# Designing an antibody Fv against a Spirochaetota NTPase

The target is an NTPase from Spirochaetota, or possibly one domain of it: MFNKLTLIVSPIGGGKTRYLSNLNLPSPHCGVVTSSNIEKTIYHIKDLAGGEERLLLSEAYLPNARRFGRFFVLEETFDWANERIISNLEASKAVVFDEIGRIEIEGWGLKSSFLKALRTPAIEIYAAVRDTLLDQVLKTFDLEERIARIMHL

The starting Fv, with heavy (H:) and light (L:) chains each numbered sequentially: VH: EVQLVESGAEVKKPGSSVKVSCKASGDTSKYKVFSWVRQAPGQGLEWMGGIYVKLGRGNYAQKFQGRVTITADESTSTAYMELSSLRSEDTAVYYCARELIKQEGNLIEPLAMDVWGQGTTVTVSS VL: QSALTQPASVSGSLGQSVTISCTGSSSIDIGSNYVSWYQQHPGKAPNLMIYDDKRASGVSNRFSGSKSGNTASLTISGLQAEDEADYYCSSKQGLTTSVFGGGTKLTVL

A model of the two together, with the target as the first chain:
Amino acid sequence: MFNKLTLIVSPIGGGKTRYLSNLNLPSPHCGVVTSSNIEKTIYHIKDLAGGEERLLLSEAYLPNARRFGRFFVLEETFDWANERIISNLEASKAVVFDEIGRIEIEGWGLKSSFLKALRTPAIEIYAAVRDTLLDQVLKTFDLEERIARIMHL
Amino acid sequence: EVQLVESGAEVKKPGSSVKVSCKASGDTSKYKVFSWVRQAPGQGLEWMGGIYVKLGRGNYAQKFQGRVTITADESTSTAYMELSSLRSEDTAVYYCARELIKQEGNLIEPLAMDVWGQGTTVTVSS
Amino acid sequence: QSALTQPASVSGSLGQSVTISCTGSSSIDIGSNYVSWYQQHPGKAPNLMIYDDKRASGVSNRFSGSKSGNTASLTISGLQAEDEADYYCSSKQGLTTSVFGGGTKLTVL
């Protein structure tokens, strides 16, 4: 069986995380969602399969973090998130990627688990993409013939 | 009621190009997917490519990669198919079709080709 | 040749039923993808008959579609003379991508 890709496309602040959180996903499912404080200066990432949440990035200095734009990004948190997703793909009917964006285009972030999901038979893939990055994401991951459904937020 | 009206028949020489238009009159839908399907004399239906108008990028069957370009104009609800480097075996009727979309708000899921144009006969002869 | 396999021809007597099969391949999965059926009379554009398991608007309830594994079937009951036509299956493989079967000529005896 082939996997099915649903893209959720929105502008920044367009409610991608809220939309993904309210989906009636096939069970069991895995993946990640992010959350931030009100000021959007600190972000956490939550493993949907296990429920654990970890600090992902902050505008404030973080030791051992990789700088990306205004943020200090914990690569070890991405490594953990990728491992959590990959280890759950075979047992899951669906997987959620809260954002596939500039970090993944540049070759890190959730790239490894997203590529593995694209090669996993019979899994439904839900991936959120910012509207301004859509063309780059489609090209980088060769998704144009893979999209089964598209949601415009 | 939606109707697809294609441009008129064409007679072309080998090596030239043809561009067929397909206007979706009476279609007020926000989201549109068009497909191009051809049929050579005595042969079956052959999918050439399609386009989701909102994304604006054509996708093509491998057989036609490099020779076909599909575009769309959202404001006029018109799709276009251009086939270059024509040969005699490209003699066919070229159909456009609009896809039926299972739509829940802004979630777009195409199902089938529910409206077809009348077909454009393209004859390639020397 | 064709992405989906159909028998080249089928026949049935007036009032009887026929079933036309449409089978994917190792590279073309139709079991988890939408399948549609089109009728084409000579000299005419194709006409949508069945999409998924539903009839298109205005299509007689004598036409029905089903799917099991990687094979879809079109069943036409109560055969009438006007059912004599070519029938094509198609499957959505993505947002824009579709594939067709080679077509089946139905003869009504």

All structures and binding changes described here come from a model's predictions for each variant, and none is measured.

## The heavy chain's CDR-H3 and CDR-H2

With the starting Fv as the template, what does H:Glu109→Tyr in CDR-H3 do?

Result: The mutant is predicted to bind far worse. H:Glu109 rests against target Arg149 and forms a salt bridge with it. Tyrosine replaces that flexible, charged side chain with a bulky neutral ring. The model cannot place this mutant reliably, so either the lost charge or the new shape could be responsible.

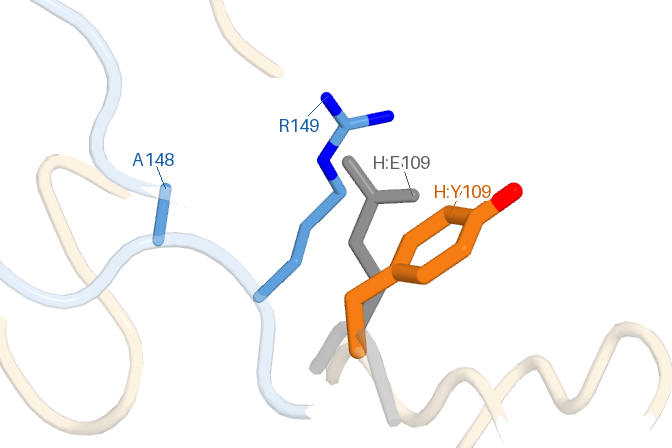
H:Glu109→Tyr beside target Ala148 and Arg149, with the old side chain in gray, the new one in orange and the target's residues in blue. Only one of the repeated predictions is pictured each time, with dashes for its possible hydrogen bonds; the text follows the consensus of the predictions, so the two can differ.

How does an aromatic ring fare in CDR-H2, with H:Asn59→Phe?

Result: It comes out far behind the template in the prediction. H:Asn59 only grazes target Glu144 and Glu145, and the mutant has no dependable binding geometry. A small polar amide plausibly suits these acidic neighbors better than a large hydrophobic ring, which could crowd them while offering no hydrogen bond.

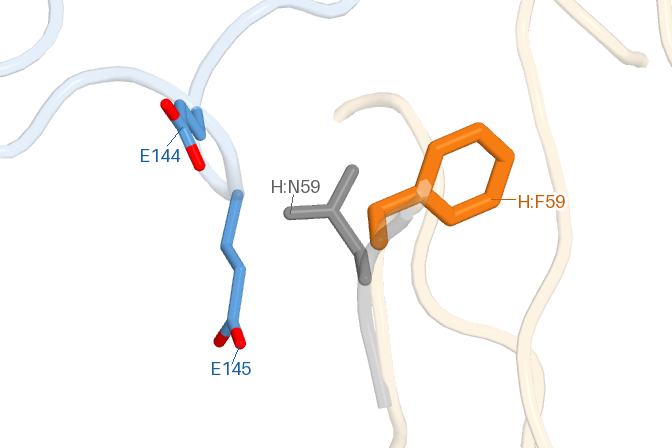
H:Asn59→Phe, overlaid on the template's pose, with target Glu144 and Glu145.

In the same loop, what follows when H:Tyr52→Arg trades a ring for a positive charge?

Result: The modelled interface deteriorates sharply. H:Tyr52 lies against target Ile150 and His152 and hydrogen-bonds to the histidine. With arginine, the Fv's placement becomes uncertain. Arginine can donate hydrogen bonds too, but it probably cannot reproduce the way a rigid ring supplies a packing surface while holding a polar group in position.

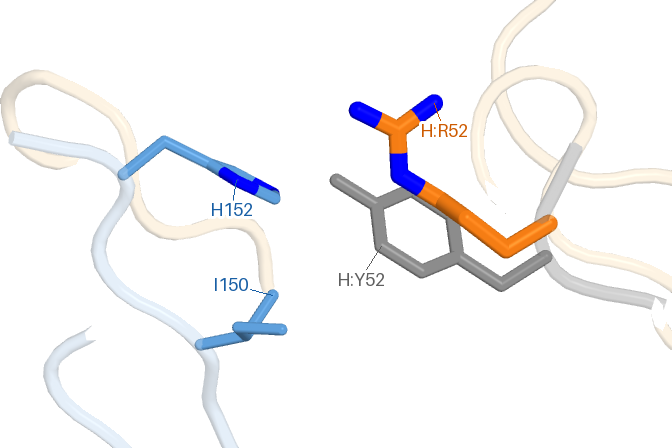
H:Tyr52→Arg, superimposed on the template's pose, with target Ile150 and His152.

Back in CDR-H3, what happens when H:Glu109→Gln removes the charge but preserves the shape?

Result: Predicted binding is about the same, and the template stays. Glutamine gives up the salt bridge but still leans on target Arg149, and it adds a hydrogen bond to the backbone of target Ala148. Elsewhere, H:Leu55 gains contact with target Leu138, while L:Asp29 stops packing against target Phe2. The charge thus appears dispensable, which suggests that tyrosine's difficulty is its shape.

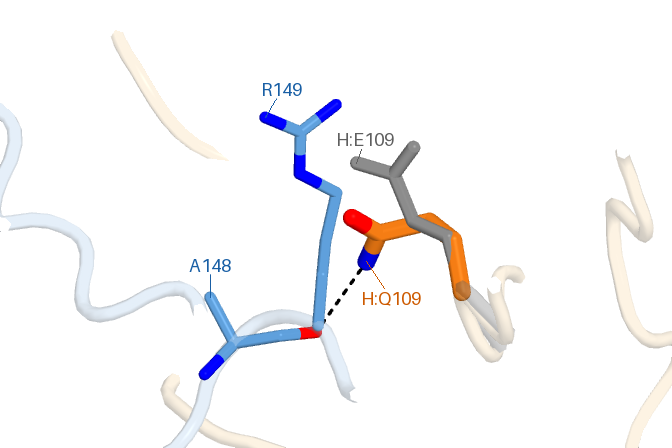
H:Glu109→Gln next to target Ala148 and Arg149.

Two residues earlier in the loop, what is the effect of H:Leu107→Pro?

Result: The swap is expected to reduce affinity. H:Leu107 nestles against target Arg149 and Met151, while its neighbors H:Asn106 and H:Ile108 make backbone hydrogen bonds to target His152 and Ile150, much as paired strands do. The proline mutant yields no trustworthy pose. Its ring has less reach than leucine and restricts the backbone, so it may disturb both the packing and the pairing.

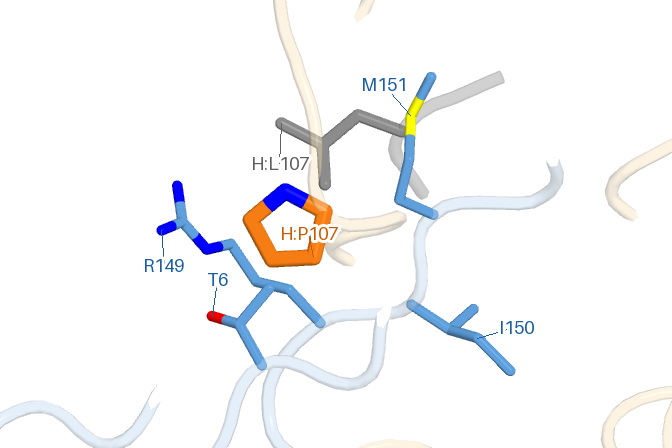
H:Leu107→Pro, laid onto the template's pose, with target Thr6, Arg149, Ile150 and Met151.

What about H:Leu107→Val, a small hydrophobic residue with an ordinary backbone?

Result: This mutant falls far behind the template in the prediction, and the model finds no convincing way to dock it. Valine is shorter than leucine and branches at the beta carbon, right beside the backbone. Either difference could spoil the fit that leucine makes with target Arg149 and Met151.

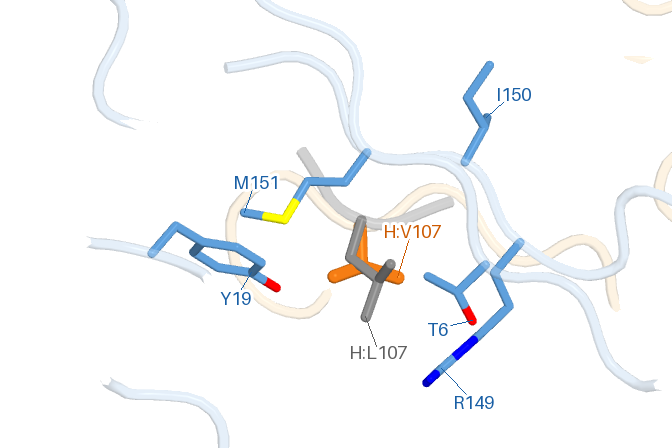
H:Leu107→Val among target Thr6, Tyr19, Arg149, Ile150 and Met151.

## The light chain's CDR-L1

How does the design respond to L:Ser27→Met, which puts a longer, nonpolar side chain in CDR-L1?

Result: The prediction is essentially unchanged, and the swap is not kept. L:Ser27 only brushes target Phe2, and methionine finds no lasting contact at all. Nearby, L:Asp29 shifts its packing from target Phe2 to Met1. The position seems peripheral enough that the extra length makes little difference.

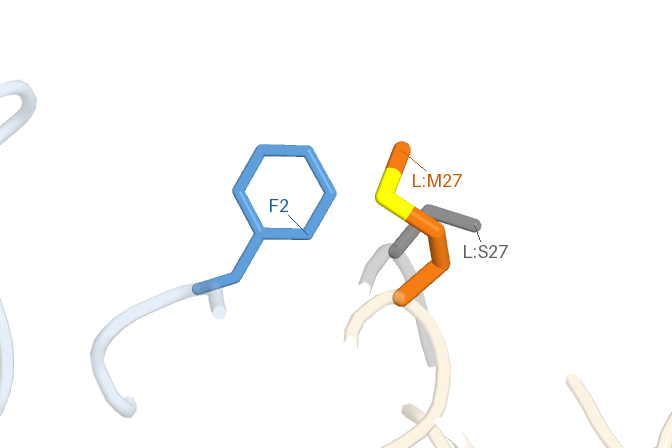
L:Ser27→Met shown with target Phe2.

## The CDR3 loops of both chains

Returning to CDR-H3, what does the larger, aromatic side chain of H:Leu107→Phe bring?

Result: It is predicted to weaken binding. Phenylalanine keeps leucine's contacts with target Arg149 and Met151 and also reaches target Thr6, Tyr19 and Leu23. Next door, however, H:Asn106 loses its packing and hydrogen bonds with target His152, including the bond between their backbones. Accommodating the ring apparently costs the loop more than the added surface returns, so a swap has to be judged by its neighbors' contacts too.

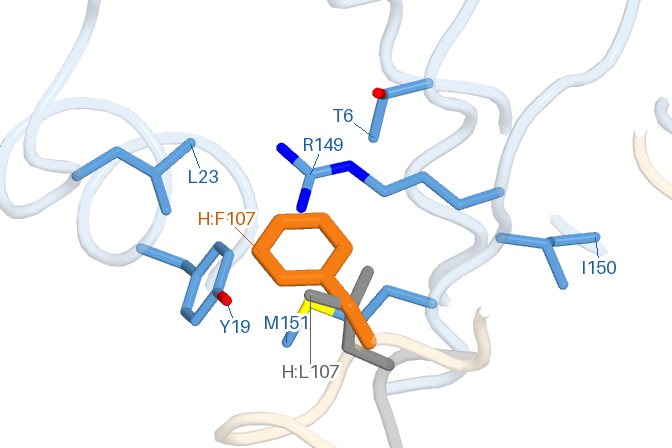
H:Leu107→Phe with target Thr6, Tyr19, Leu23, Arg149, Ile150 and Met151.

What if that neighbor itself changes, through H:Asn106→Lys?

Result: A large drop in affinity is expected. H:Asn106 touches target Met151 and His152, and both its backbone and its side chain hydrogen-bond to the histidine's backbone. Lysine could in principle keep the bond between backbones, but its long, charged side chain is probably a poor substitute for the compact amide. The mutant's pose is too uncertain to show which contacts survive.

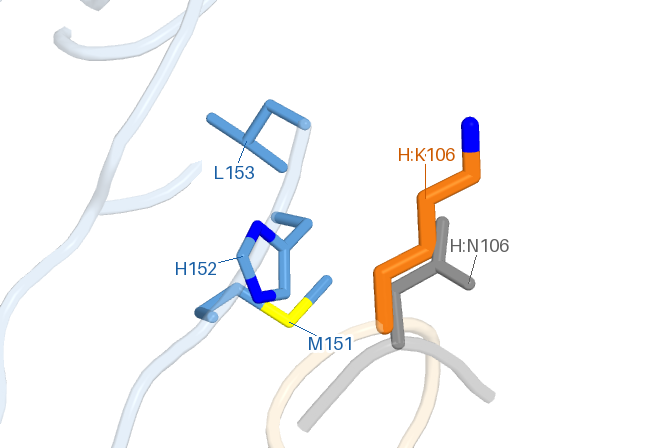
H:Asn106→Lys, overlaid on the template's pose, with target Met151, His152 and Leu153.

Across in CDR-L3, how does L:Leu95→Tyr compare with the template?

Result: It is predicted to bind much worse. L:Leu95 sits against target Ile147 and Ile150, and its backbone hydrogen-bonds to that of Ile147. No reliable complex emerges with tyrosine. The ring's bulk might be the obstacle, or its polar hydroxyl might be unwelcome on this hydrophobic patch.

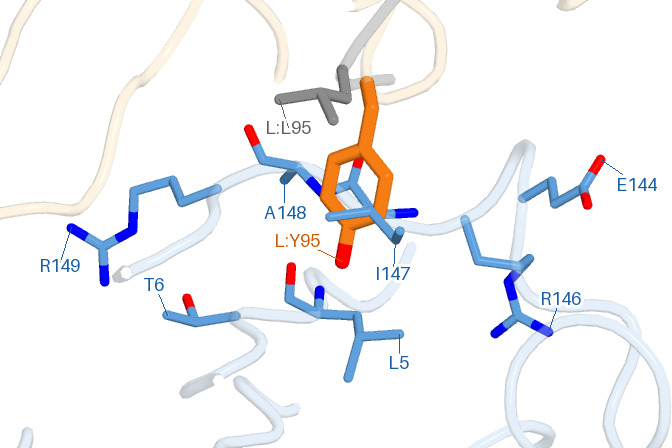
L:Leu95→Tyr, placed on the template's pose, with target residues including Leu5, Thr6, Ile147 and Arg149.

In CDR-H3, what comes of H:Leu107→Ile, which rearranges the same atoms?

Result: The modelled interface deteriorates greatly, and leucine's packing against target Arg149 and Met151 gives way to an uncertain pose. Isoleucine matches leucine in size but, like valine, branches at the beta carbon. Both suffer larger predicted losses than proline or phenylalanine, suggesting that this site is sensitive to shape and especially to bulk beside the backbone.

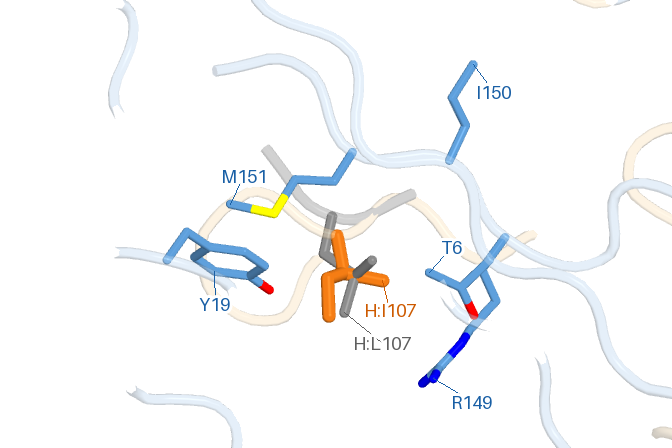
H:Leu107→Ile alongside target Thr6, Tyr19, Arg149, Ile150 and Met151.

What happens in that loop when H:Glu109→Ala trims the side chain to a methyl group?

Result: The mutant comes out well behind in the prediction, with no clear binding arrangement. Alanine is probably too short to lie along target Arg149 as glutamate and glutamine do. Taken with the tyrosine mutant, this points to a need for a flexible polar side chain of medium length, charged or not.

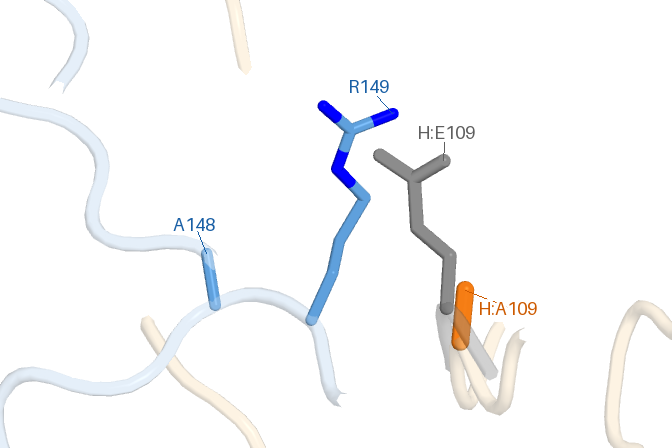
H:Glu109→Ala near target Ala148 and Arg149.

One step further along CDR-H3, how does H:Pro110→Trp turn out?

Result: It is predicted to weaken binding severely. H:Pro110 makes only glancing contact with target Ala148, so lost packing hardly explains the outcome, and the mutant cannot be positioned with confidence. Proline may hold the loop in its binding shape, or tryptophan may simply lack room.

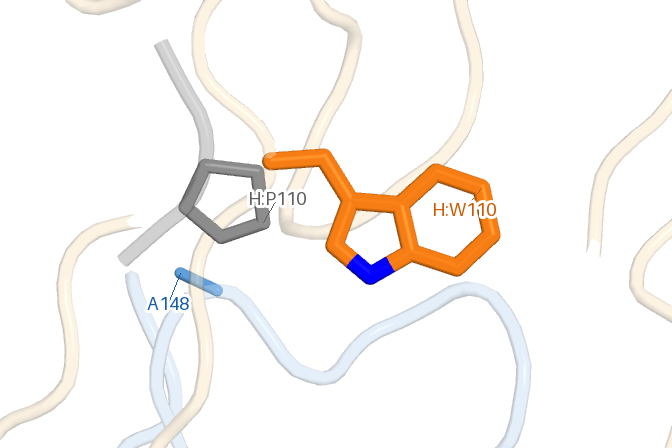
H:Pro110→Trp, superimposed on the template's pose, with target Ala148.

In CDR-L3, what does the added methyl group of L:Gly94→Ala do?

Result: The mutant comes out ahead in the prediction and becomes the template. Glycine only skims target Glu145 and Ile147, whereas alanine settles against Glu145. Elsewhere, L:Asp29 loses its packing with target Phe2. The methyl plausibly fills a small gap, and it may also steady the loop, since alanine allows fewer backbone conformations than glycine.

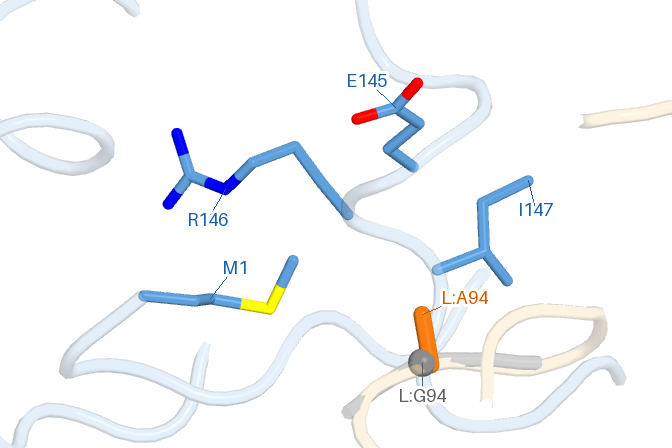
L:Gly94→Ala with target Met1, Glu145, Arg146 and Ile147.

With L:Ala94 in place, what is the effect of the adjacent swap L:Leu95→Phe?

Result: It is expected to enhance affinity, and it joins the template. Phenylalanine preserves the backbone hydrogen bond to target Ile147 and the packing against Ile147 and Ile150, and it also reaches target Arg149. H:Glu109 loses its salt bridge to that arginine, another sign that the charge pair is optional.

A ring can evidently fit here, which makes the hydroxyl a likely cause of tyrosine's poor showing. That comparison is imperfect, because the tyrosine mutant has glycine at L:94.

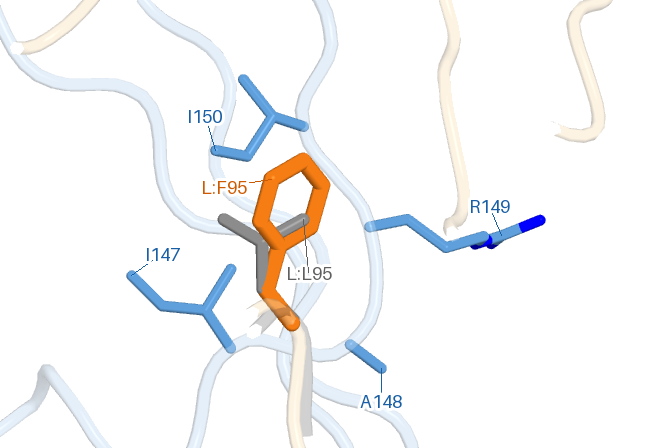
L:Leu95→Phe beside target Ile147, Ala148, Arg149 and Ile150.

## The flank of CDR-H2

On the template carrying both CDR-L3 swaps, how does H:Gly58→Ala in CDR-H2 fare?

Result: The modelled interface improves, and the swap is kept. Neither glycine nor alanine makes a consistent contact with the target, so direct contacts do not explain the gain. Around the swap, H:Leu55 now meets target His152 and H:Asn59 hydrogen-bonds to target Glu144. In CDR-H3, H:Leu107 reaches target Leu23, while H:Asn106 loses its packing with target Met151. Alanine may favor a loop conformation that presents its neighbors better.

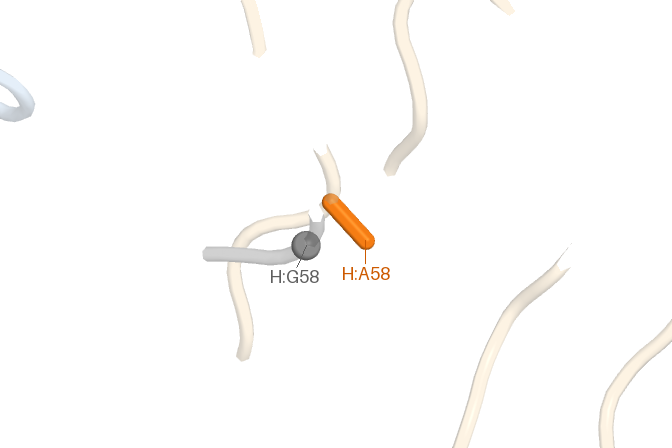
H:Gly58→Ala, with no target residue near enough to be drawn.

## The whole interface

The best design overall is H:Gly58→Ala/L:Gly94→Ala/L:Leu95→Phe. It is predicted to bind far better than the starting Fv, and its interface is modelled with confidence.

Its sequence is: VH: EVQLVESGAEVKKPGSSVKVSCKASGDTSKYKVFSWVRQAPGQGLEWMGGIYVKLGRANYAQKFQGRVTITADESTSTAYMELSSLRSEDTAVYYCARELIKQEGNLIEPLAMDVWGQGTTVTVSS VL: QSALTQPASVSGSLGQSVTISCTGSSSIDIGSNYVSWYQQHPGKAPNLMIYDDKRASGVSNRFSGSKSGNTASLTISGLQAEDEADYYCSSKQAFTTSVFGGGTKLTVL

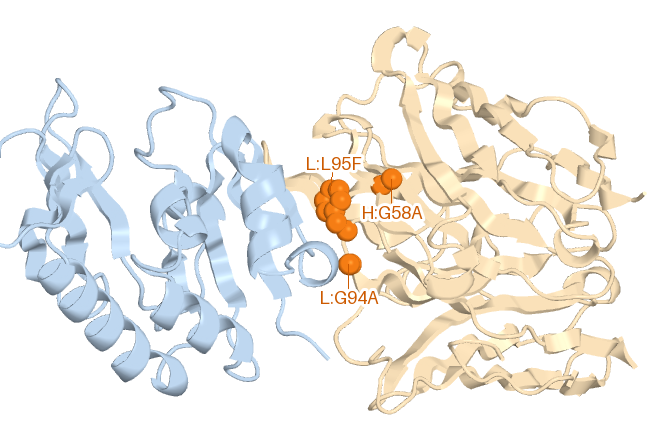
The whole final complex, with the target in pale blue, the binder in pale orange and the side chains that differ from the start as orange spheres.

What does this target want from a binder? The predictions favor a grip on its C-terminal stretch, from Ile147 to His152, secured by backbone hydrogen bonds from H:Asn106, H:Ile108 and L:Phe95. H:Tyr52 and L:Phe95 lay aromatic rings against target Ile150, while H:Tyr31, H:Tyr52, H:Lys54 and H:Leu55 gather around target His152. The target's acidic patch takes polar partners: H:Arg57 forms salt bridges with Asp135 and Glu144, and H:Asn59 and L:Thr97 hydrogen-bond to Glu144 and Glu145, respectively.

Among the side chains tried, the predictions prefer tyrosine at H:52, compact asparagines at H:59 and H:106, leucine at H:107, glutamate or glutamine at H:109, and proline at H:110. They favor alanine over glycine at H:58 and L:94, and phenylalanine at L:95 alongside L:Ala94.

They disfavor long, positively charged side chains at H:52 and H:106, large rings at H:59, H:107, H:109 and H:110, and proline or beta branching at H:107. Alanine at H:109 also fares poorly, as does tyrosine at L:95, at least beside glycine. Overall, the predictions reward modest additions that leave the backbone pairing with the target intact.